User: What chemical problem does this site on a Chloroflexota HicA family toxin pose?

Advisor: A binder must cover exposed aromatic and aliphatic groups while accommodating the lysines, arginines and glutamate around them. All structures and binding changes here come from computational prediction, not laboratory measurement.

User: The target is: MPSKAEKLLEQMRNSKSNWKRADLDKLYQGFGFVISHGGSHDIVKHPGFPQLRATLPRHRELAKGYVEFAVKLIDRLLELQKESEG

The starting minibinder is: GPDPVSDREFSRAADATLDAQARAVRKYARLIRATGEVRRLRREMERELDRITERFEEEMEKLLDRALAAALAQ

A model of the two together, with the target as the first chain:
């Protein structure tokens, strides 16, 4: 059965609009990312793969670009996980 | 407004950033294998990854500001 984060990923692949910051928090955290506070934005990192980094806005409406980046970043995570298992 | 152009620019910036992150890790993996200087080169890699991520955030801010300016001009 797909997790809540896996369902969110599929929904975000199909539409990039009308998402809230909390939705991206759930998505990232559900795939093992850690979110920490930075200066003007929050920092997203994956402890297993240092290349997987993102930002999230704290004081602006969530633009489509952050959703697009999250989907692409998690697709890259899934590719890396397959490679490390093989 | 000019949202379709902004969407393409966001996607292009995202792709460029992901590619730069992957290239940085491949570069430092090669350098570590060649020199054995794991701690130093890992620290340098972390700083480069931070810079790449900060450049993406700066690009996102510029694209969002341009989209807002275009919408207000209508």
């Amino acid at each position: 059965m797909p997790s809540k984060a896996e369902k969110l990923l599929e929904q975000m692949r199909n539409s990039k609009s009308n998402w809230k910051r909390a939705d991206l928090d759930k998505l990232y955290q559900g795939f093992g990312f850690v979110i920490s506070h930075g200066g003007s934005h929050d920092i997203v990192k994956h402890p297993g793969f240092p290349q997987l980094r993102a930002t999230l806005p704290r004081h602006r409406e969530l633009a489509k670009g952050y959703v697009e980046f999250a989907v692409k970043l998690i697709d890259r995570l899934l590719e890396l996980q397959k490679e490390s298992e093989g | 407004g000019p949202d379709p152009v902004s969407d393409r620019e966001f996607s292009r910036a995202a792709d460029a950033t992901l590619d730069a992150q992957a290239r940085a890790v491949r570069k430092y993996a090669r350098l570590i294998r060649a020199t054995g200087e794991v701690r130093r080169l890992r620290r340098e890699m972390e700083r480069e990854l931070d810079r790449i991520t900060e450049r993406f955030e700066e690009e996102m801010e510029k694209l969002l500001d341009r989209a807002l300016a275009a919408a207000l001009a209508q």

What does A13L do in the binder's first helix?

Advisor: Predicted affinity increases, making this the running best. Neither side chain steadily touches the target, so the effect may be indirect. Elsewhere, binder F10 gains contact with target K64, and binder S11 switches its hydrogen bond from target E68 to K72.

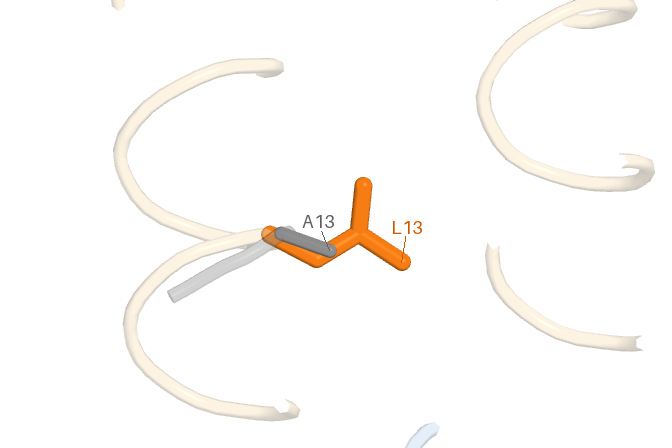
A13L, with no target residue nearby; close-ups show old side chains gray, new ones orange and target residues blue. In every panel, a dashed line is a polar contact in that particular model; some don't hold up in repeat predictions, and the text doesn't count them.

User: Building on that, what about L49Y in the second helix?

Advisor: It is predicted to bind far more weakly. Leucine rests against target R53; tyrosine also reaches Q51, but binder V25 and M45 lose target P50. The larger ring may disturb neighboring packing.

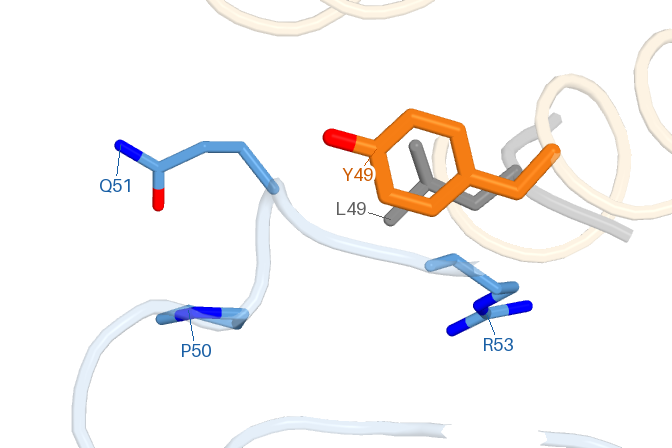
L49Y beside target P50, Q51 and R53.

User: And A22K, V25I and T53E together?

Advisor: The predicted effect is strongly negative, and no reliable complex emerges. In the running best, binder A22 grazes target Q51, binder V25 meets P50 and Q51, and binder T53 meets T55. No single replacement can be blamed.

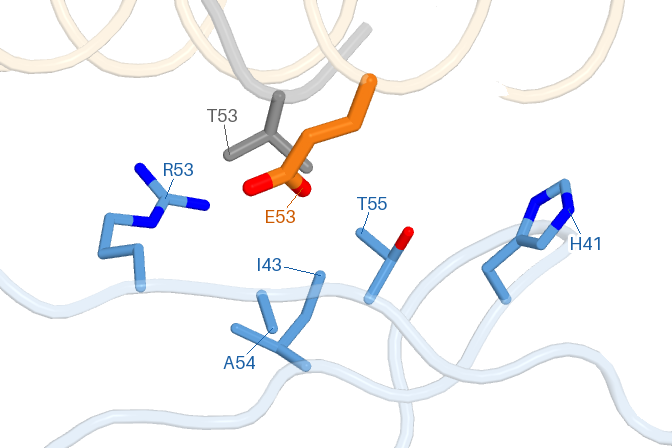
T53E near target R53, A54 and T55.

User: How about A14I, L49Y and D50W?

Advisor: Predicted affinity decreases sharply, leaving the binding geometry uncertain. L49Y is already unfavorable alone. The others enlarge an alanine lying against target F69 and K72 and remove an acid paired with target R53.

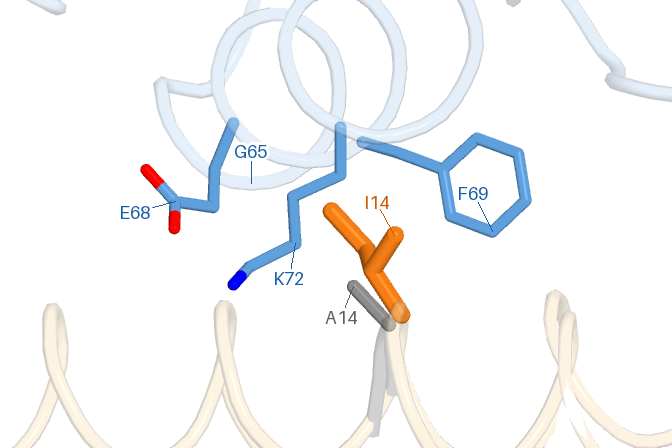
A14I overlaid on the earlier pose, near target F69 and K72.

User: What happens with D7E, Q21M and M60T?

Advisor: This variant is far inferior by the score. Binder position 7 loses its salt bridge to target K64. Methionine at 21 touches target Q51 and R53 but lacks glutamine's hydrogen bond to the backbone. Threonine at 60 only brushes target Y66, where methionine covers G65 and Y66. Any of these losses could matter.

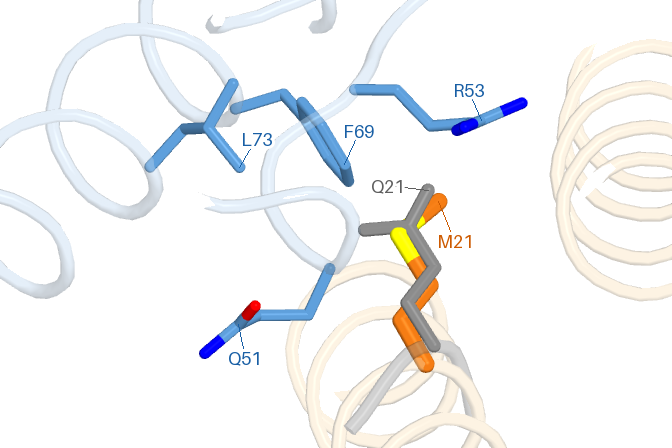
Q21M beside target Q51 and R53.

User: What about V5R, F10S and L64Y?

Advisor: The variant is predicted to bind more tightly and becomes the running best. Binder position 5 has no steady contact either way. Position 10 trades packing against target K64 and G65 for a hydrogen bond to E68, while binder position 64 shifts from target A63 to R60. More polar side chains may suit this charged edge, though their contributions are inseparable.

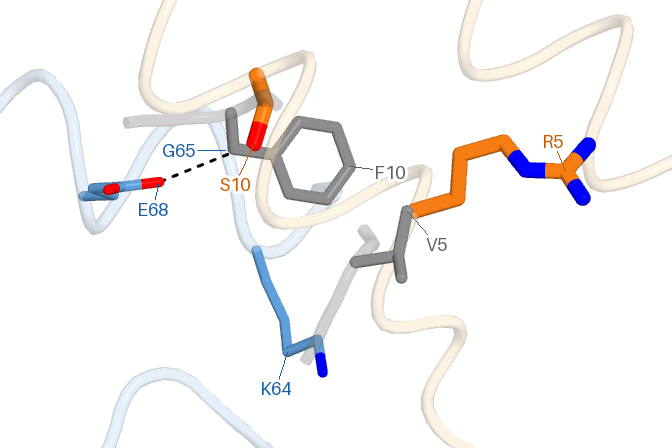
F10S and V5R, with target K64, G65 and E68.

User: Does E58R in the second helix matter?

Advisor: Predicted affinity is about unchanged, so the running best stays. Neither side chain holds a target contact, which probably explains why charge reversal is tolerated.

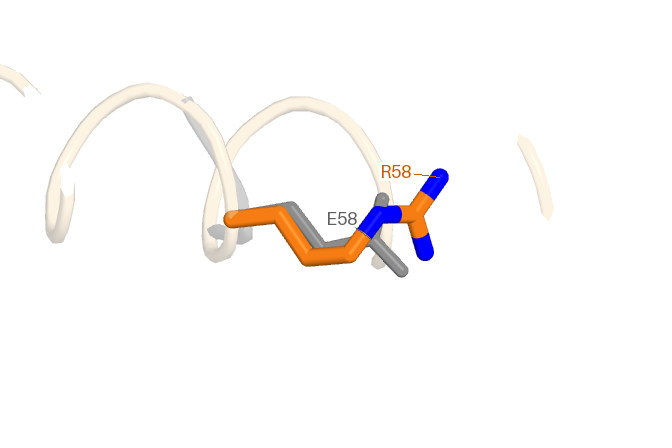
E58R, with no target residue nearby.

User: And A14K with D50W?

Advisor: They are expected to hurt greatly. Lysine keeps alanine's contacts with target F69 and K72 and adds a salt bridge to E68. Tryptophan leans on target I43 but forfeits aspartate's bridges to K45 and R53. Losing that charge pairing may be costly, as may crowding at binder position 14.

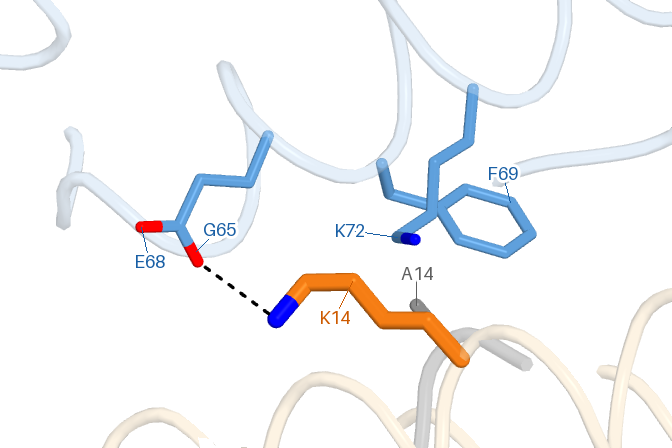
A14K among target G65, E68, F69 and K72.

User: What do D7Q, L49A and E57K do?

Advisor: Predicted affinity decreases steeply, and the binder cannot be placed with confidence. The replacements remove the charge facing target K64, shrink the leucine against P50 and R53, and displace a glutamate that hydrogen-bonds to T55 and Y66. Each is a plausible cost.

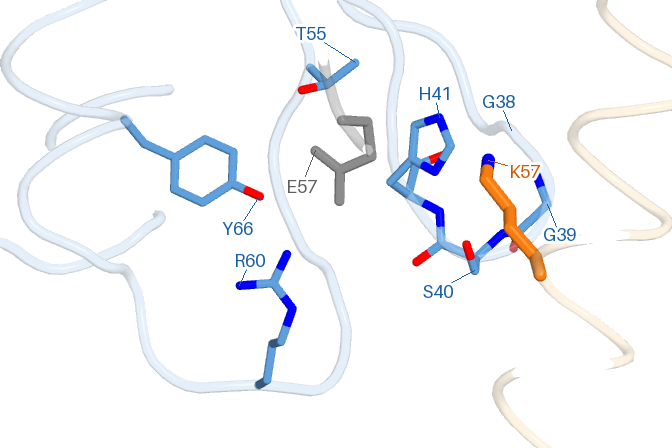
E57K overlaid on the earlier pose, near target H41, T55 and Y66.

User: How does E57Y fare?

Advisor: It is about level by the score and is not kept. Tyrosine gives up the hydrogen bonds to target T55 and Y66 but lies against H41, T55, P57 and Y66. Broader packing may compensate.

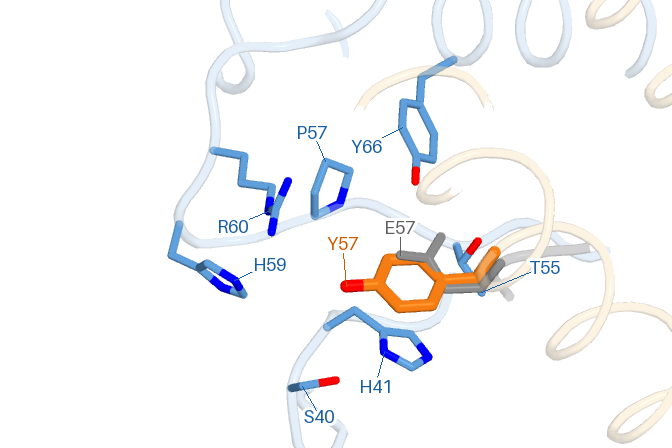
E57Y beside target H41, T55, P57 and Y66.

User: And its neighbor, F56H?

Advisor: The predicted effect is neutral, so phenylalanine stays. Both rings contact target F69, suggesting that a smaller, more polar ring suffices here.

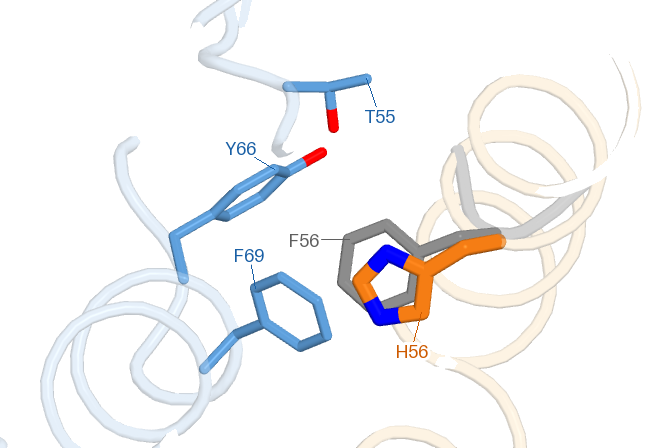
F56H near target T55, Y66 and F69.

User: What about D7E with Q21R?

Advisor: The pair is predicted to bind much more weakly. Arginine preserves the hydrogen bond to target R53's backbone, but the longer acid leaves K64 and approaches E68, where like charges may repel. Binder T17 and L18 also lose target F69 and L73, respectively. Either replacement could be responsible.

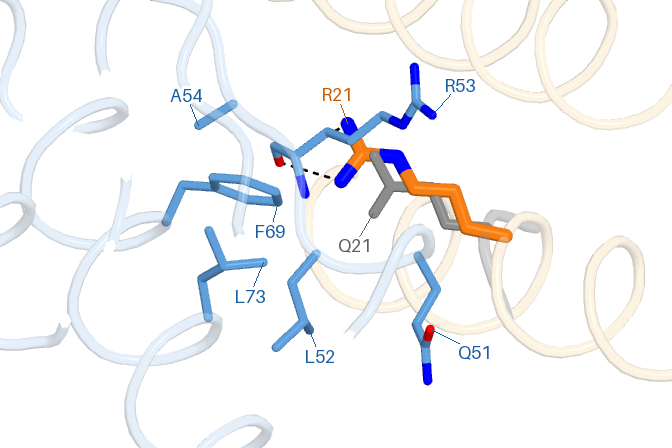
Q21R near target Q51, R53, F69 and L73.

User: What does E61D do in the second helix?

Advisor: Predicted affinity decreases. Glutamate only skims target S40 and R60, whereas aspartate forms a salt bridge with R60. Meanwhile, binder E54 loses its hydrogen bond to target H41, so the new pairing may come at a price elsewhere.

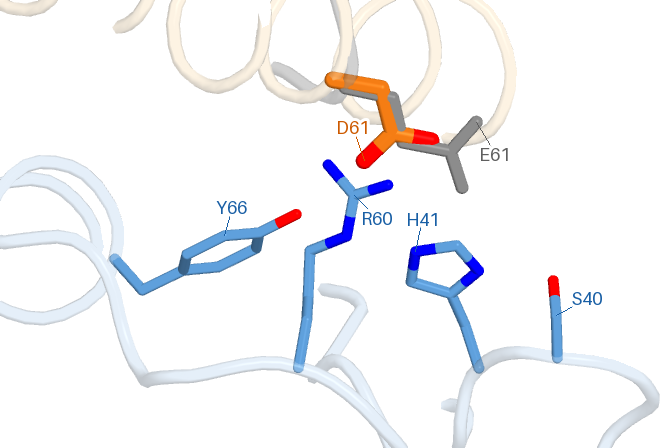
E61D near target S40, H41 and R60.

User: And S10F, M45R and M60I?

Advisor: This variant is inferior by the score. Phenylalanine returns to target K64 and G65, sacrificing serine's hydrogen bond to E68. Arginine still touches target P50, and isoleucine G65 and Y66. Binder E61 gains contacts while binder E54 loses target H41, leaving no clear cause.

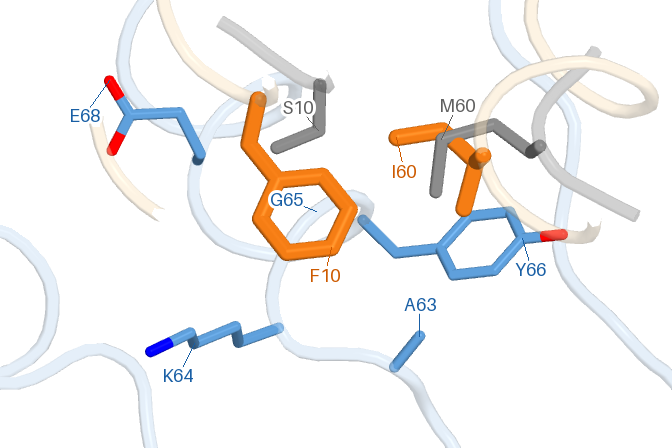
M60I and S10F beside target K64, G65, Y66 and E68.

User: What about E57R?

Advisor: It is expected to hurt. Arginine hydrogen-bonds to target H41 instead of T55 and Y66. Tyrosine loses those same bonds without penalty, so the trouble may be positive charge near target R60, or less compensating packing.

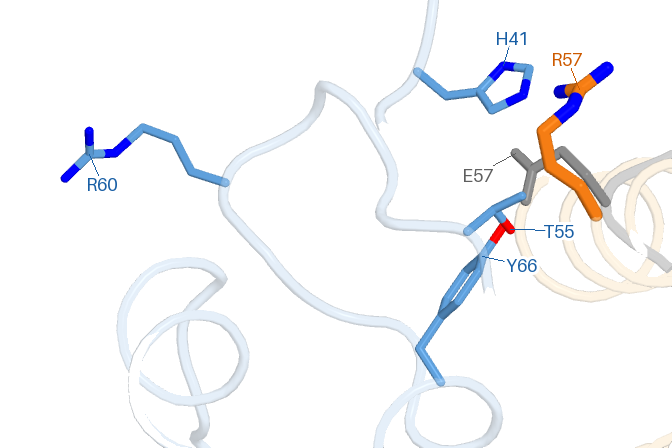
E57R among target H41, T55, R60 and Y66.

User: How do S6A and L63I fare, one in each helix?

Advisor: The predicted effect is positive, and both join the running best. Neither position steadily contacts the target, before or after. However, binder S11 gains a hydrogen bond to target K72, and binder Y64 gains packing with target A63 and a hydrogen bond to G65's backbone. The helices may settle differently.

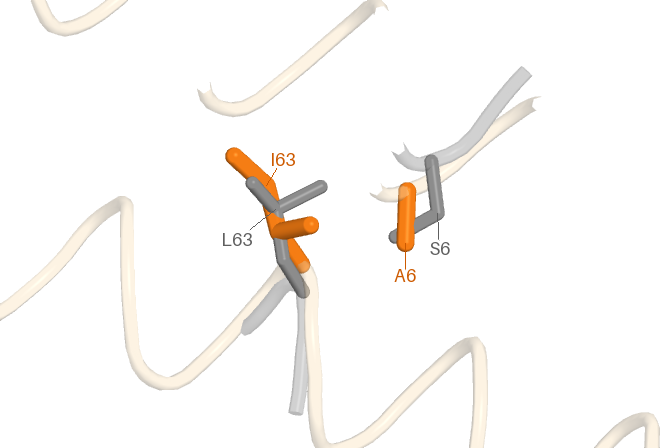
S6A and L63I, with no target residue nearby.

User: On that background, what does E57W do?

Advisor: Predicted affinity holds roughly steady, so glutamate remains. Tryptophan exchanges hydrogen bonds to target T55 and Y66 for one to H41, and also reaches P57. Again, an aromatic surface appears to substitute for polar contacts.

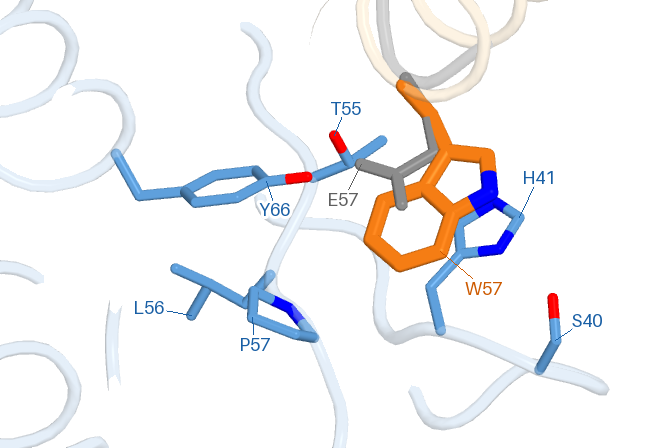
E57W beside target H41, T55, P57 and Y66.

User: And A14L, D50K and E61Q?

Advisor: They are expected to hurt badly, with no dependable bound arrangement. Leucine adds bulk where alanine meets target F69 and K72, lysine replaces the acid paired with K45 and R53, and glutamine removes a charge beside R60. Crowding and repulsion are both plausible.

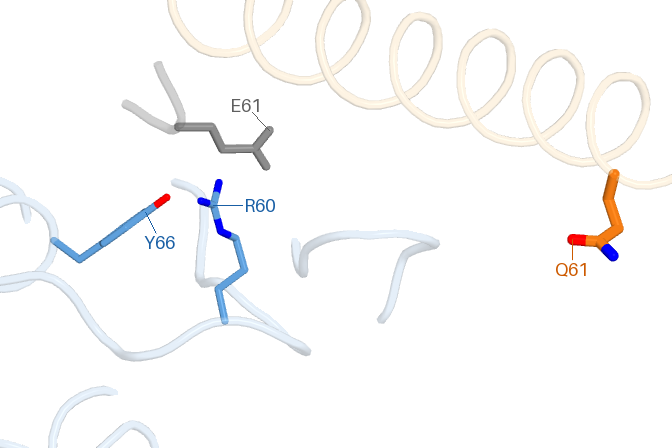
E61Q overlaid on the earlier pose, near target R60 and Y66.

User: What about M45V in the second helix?

Advisor: Predicted binding is essentially unchanged, and methionine stays. Valine loses the contact with target P50, which therefore seems dispensable.

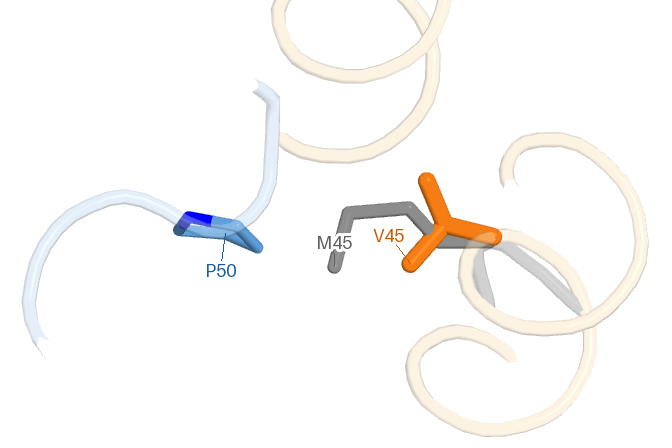
M45V near target P50.

User: Which design is best overall?

Advisor: The one carrying V5R, S6A, F10S, A13L, L63I and L64Y. It has a confidently modelled interface and is predicted to bind far more tightly than the start.

Its sequence is: GPDPRADRESSRLADATLDAQARAVRKYARLIRATGEVRRLRREMERELDRITERFEEEMEKIYDRALAAALAQ

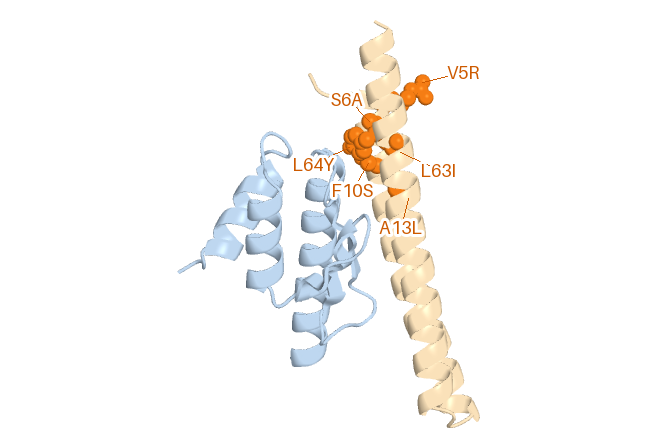
The final complex, with the target pale blue, the binder pale orange and changed side chains as orange spheres.

User: What does this target want from a binder?

Advisor: The predictions favor acids facing its basic residues: binder D7 at target K64, binder E46 and D50 around target R53 and K45, and binder D15 and D65 at target K72 and R60. They also favor compact packing, with binder A14, T17, L18 and a ring at 56 around target F69, binder L49 against target P50 and R53, and binder M60 over target G65 and Y66. Binder S11, Q21, E54 and Y64 supply hydrogen bonds. Many of these roles rest on modelled contacts or combined replacements.

Binder position 57 accepts glutamate or a large aromatic, and positions outside the interface can improve predicted binding. The predictions disfavor tyrosine at binder position 49, arginine at 57 and aspartate at 61. Less certainly, because these occur only in combinations, they argue against enlarging binder A14 or replacing binder D7, Q21, D50 or M60.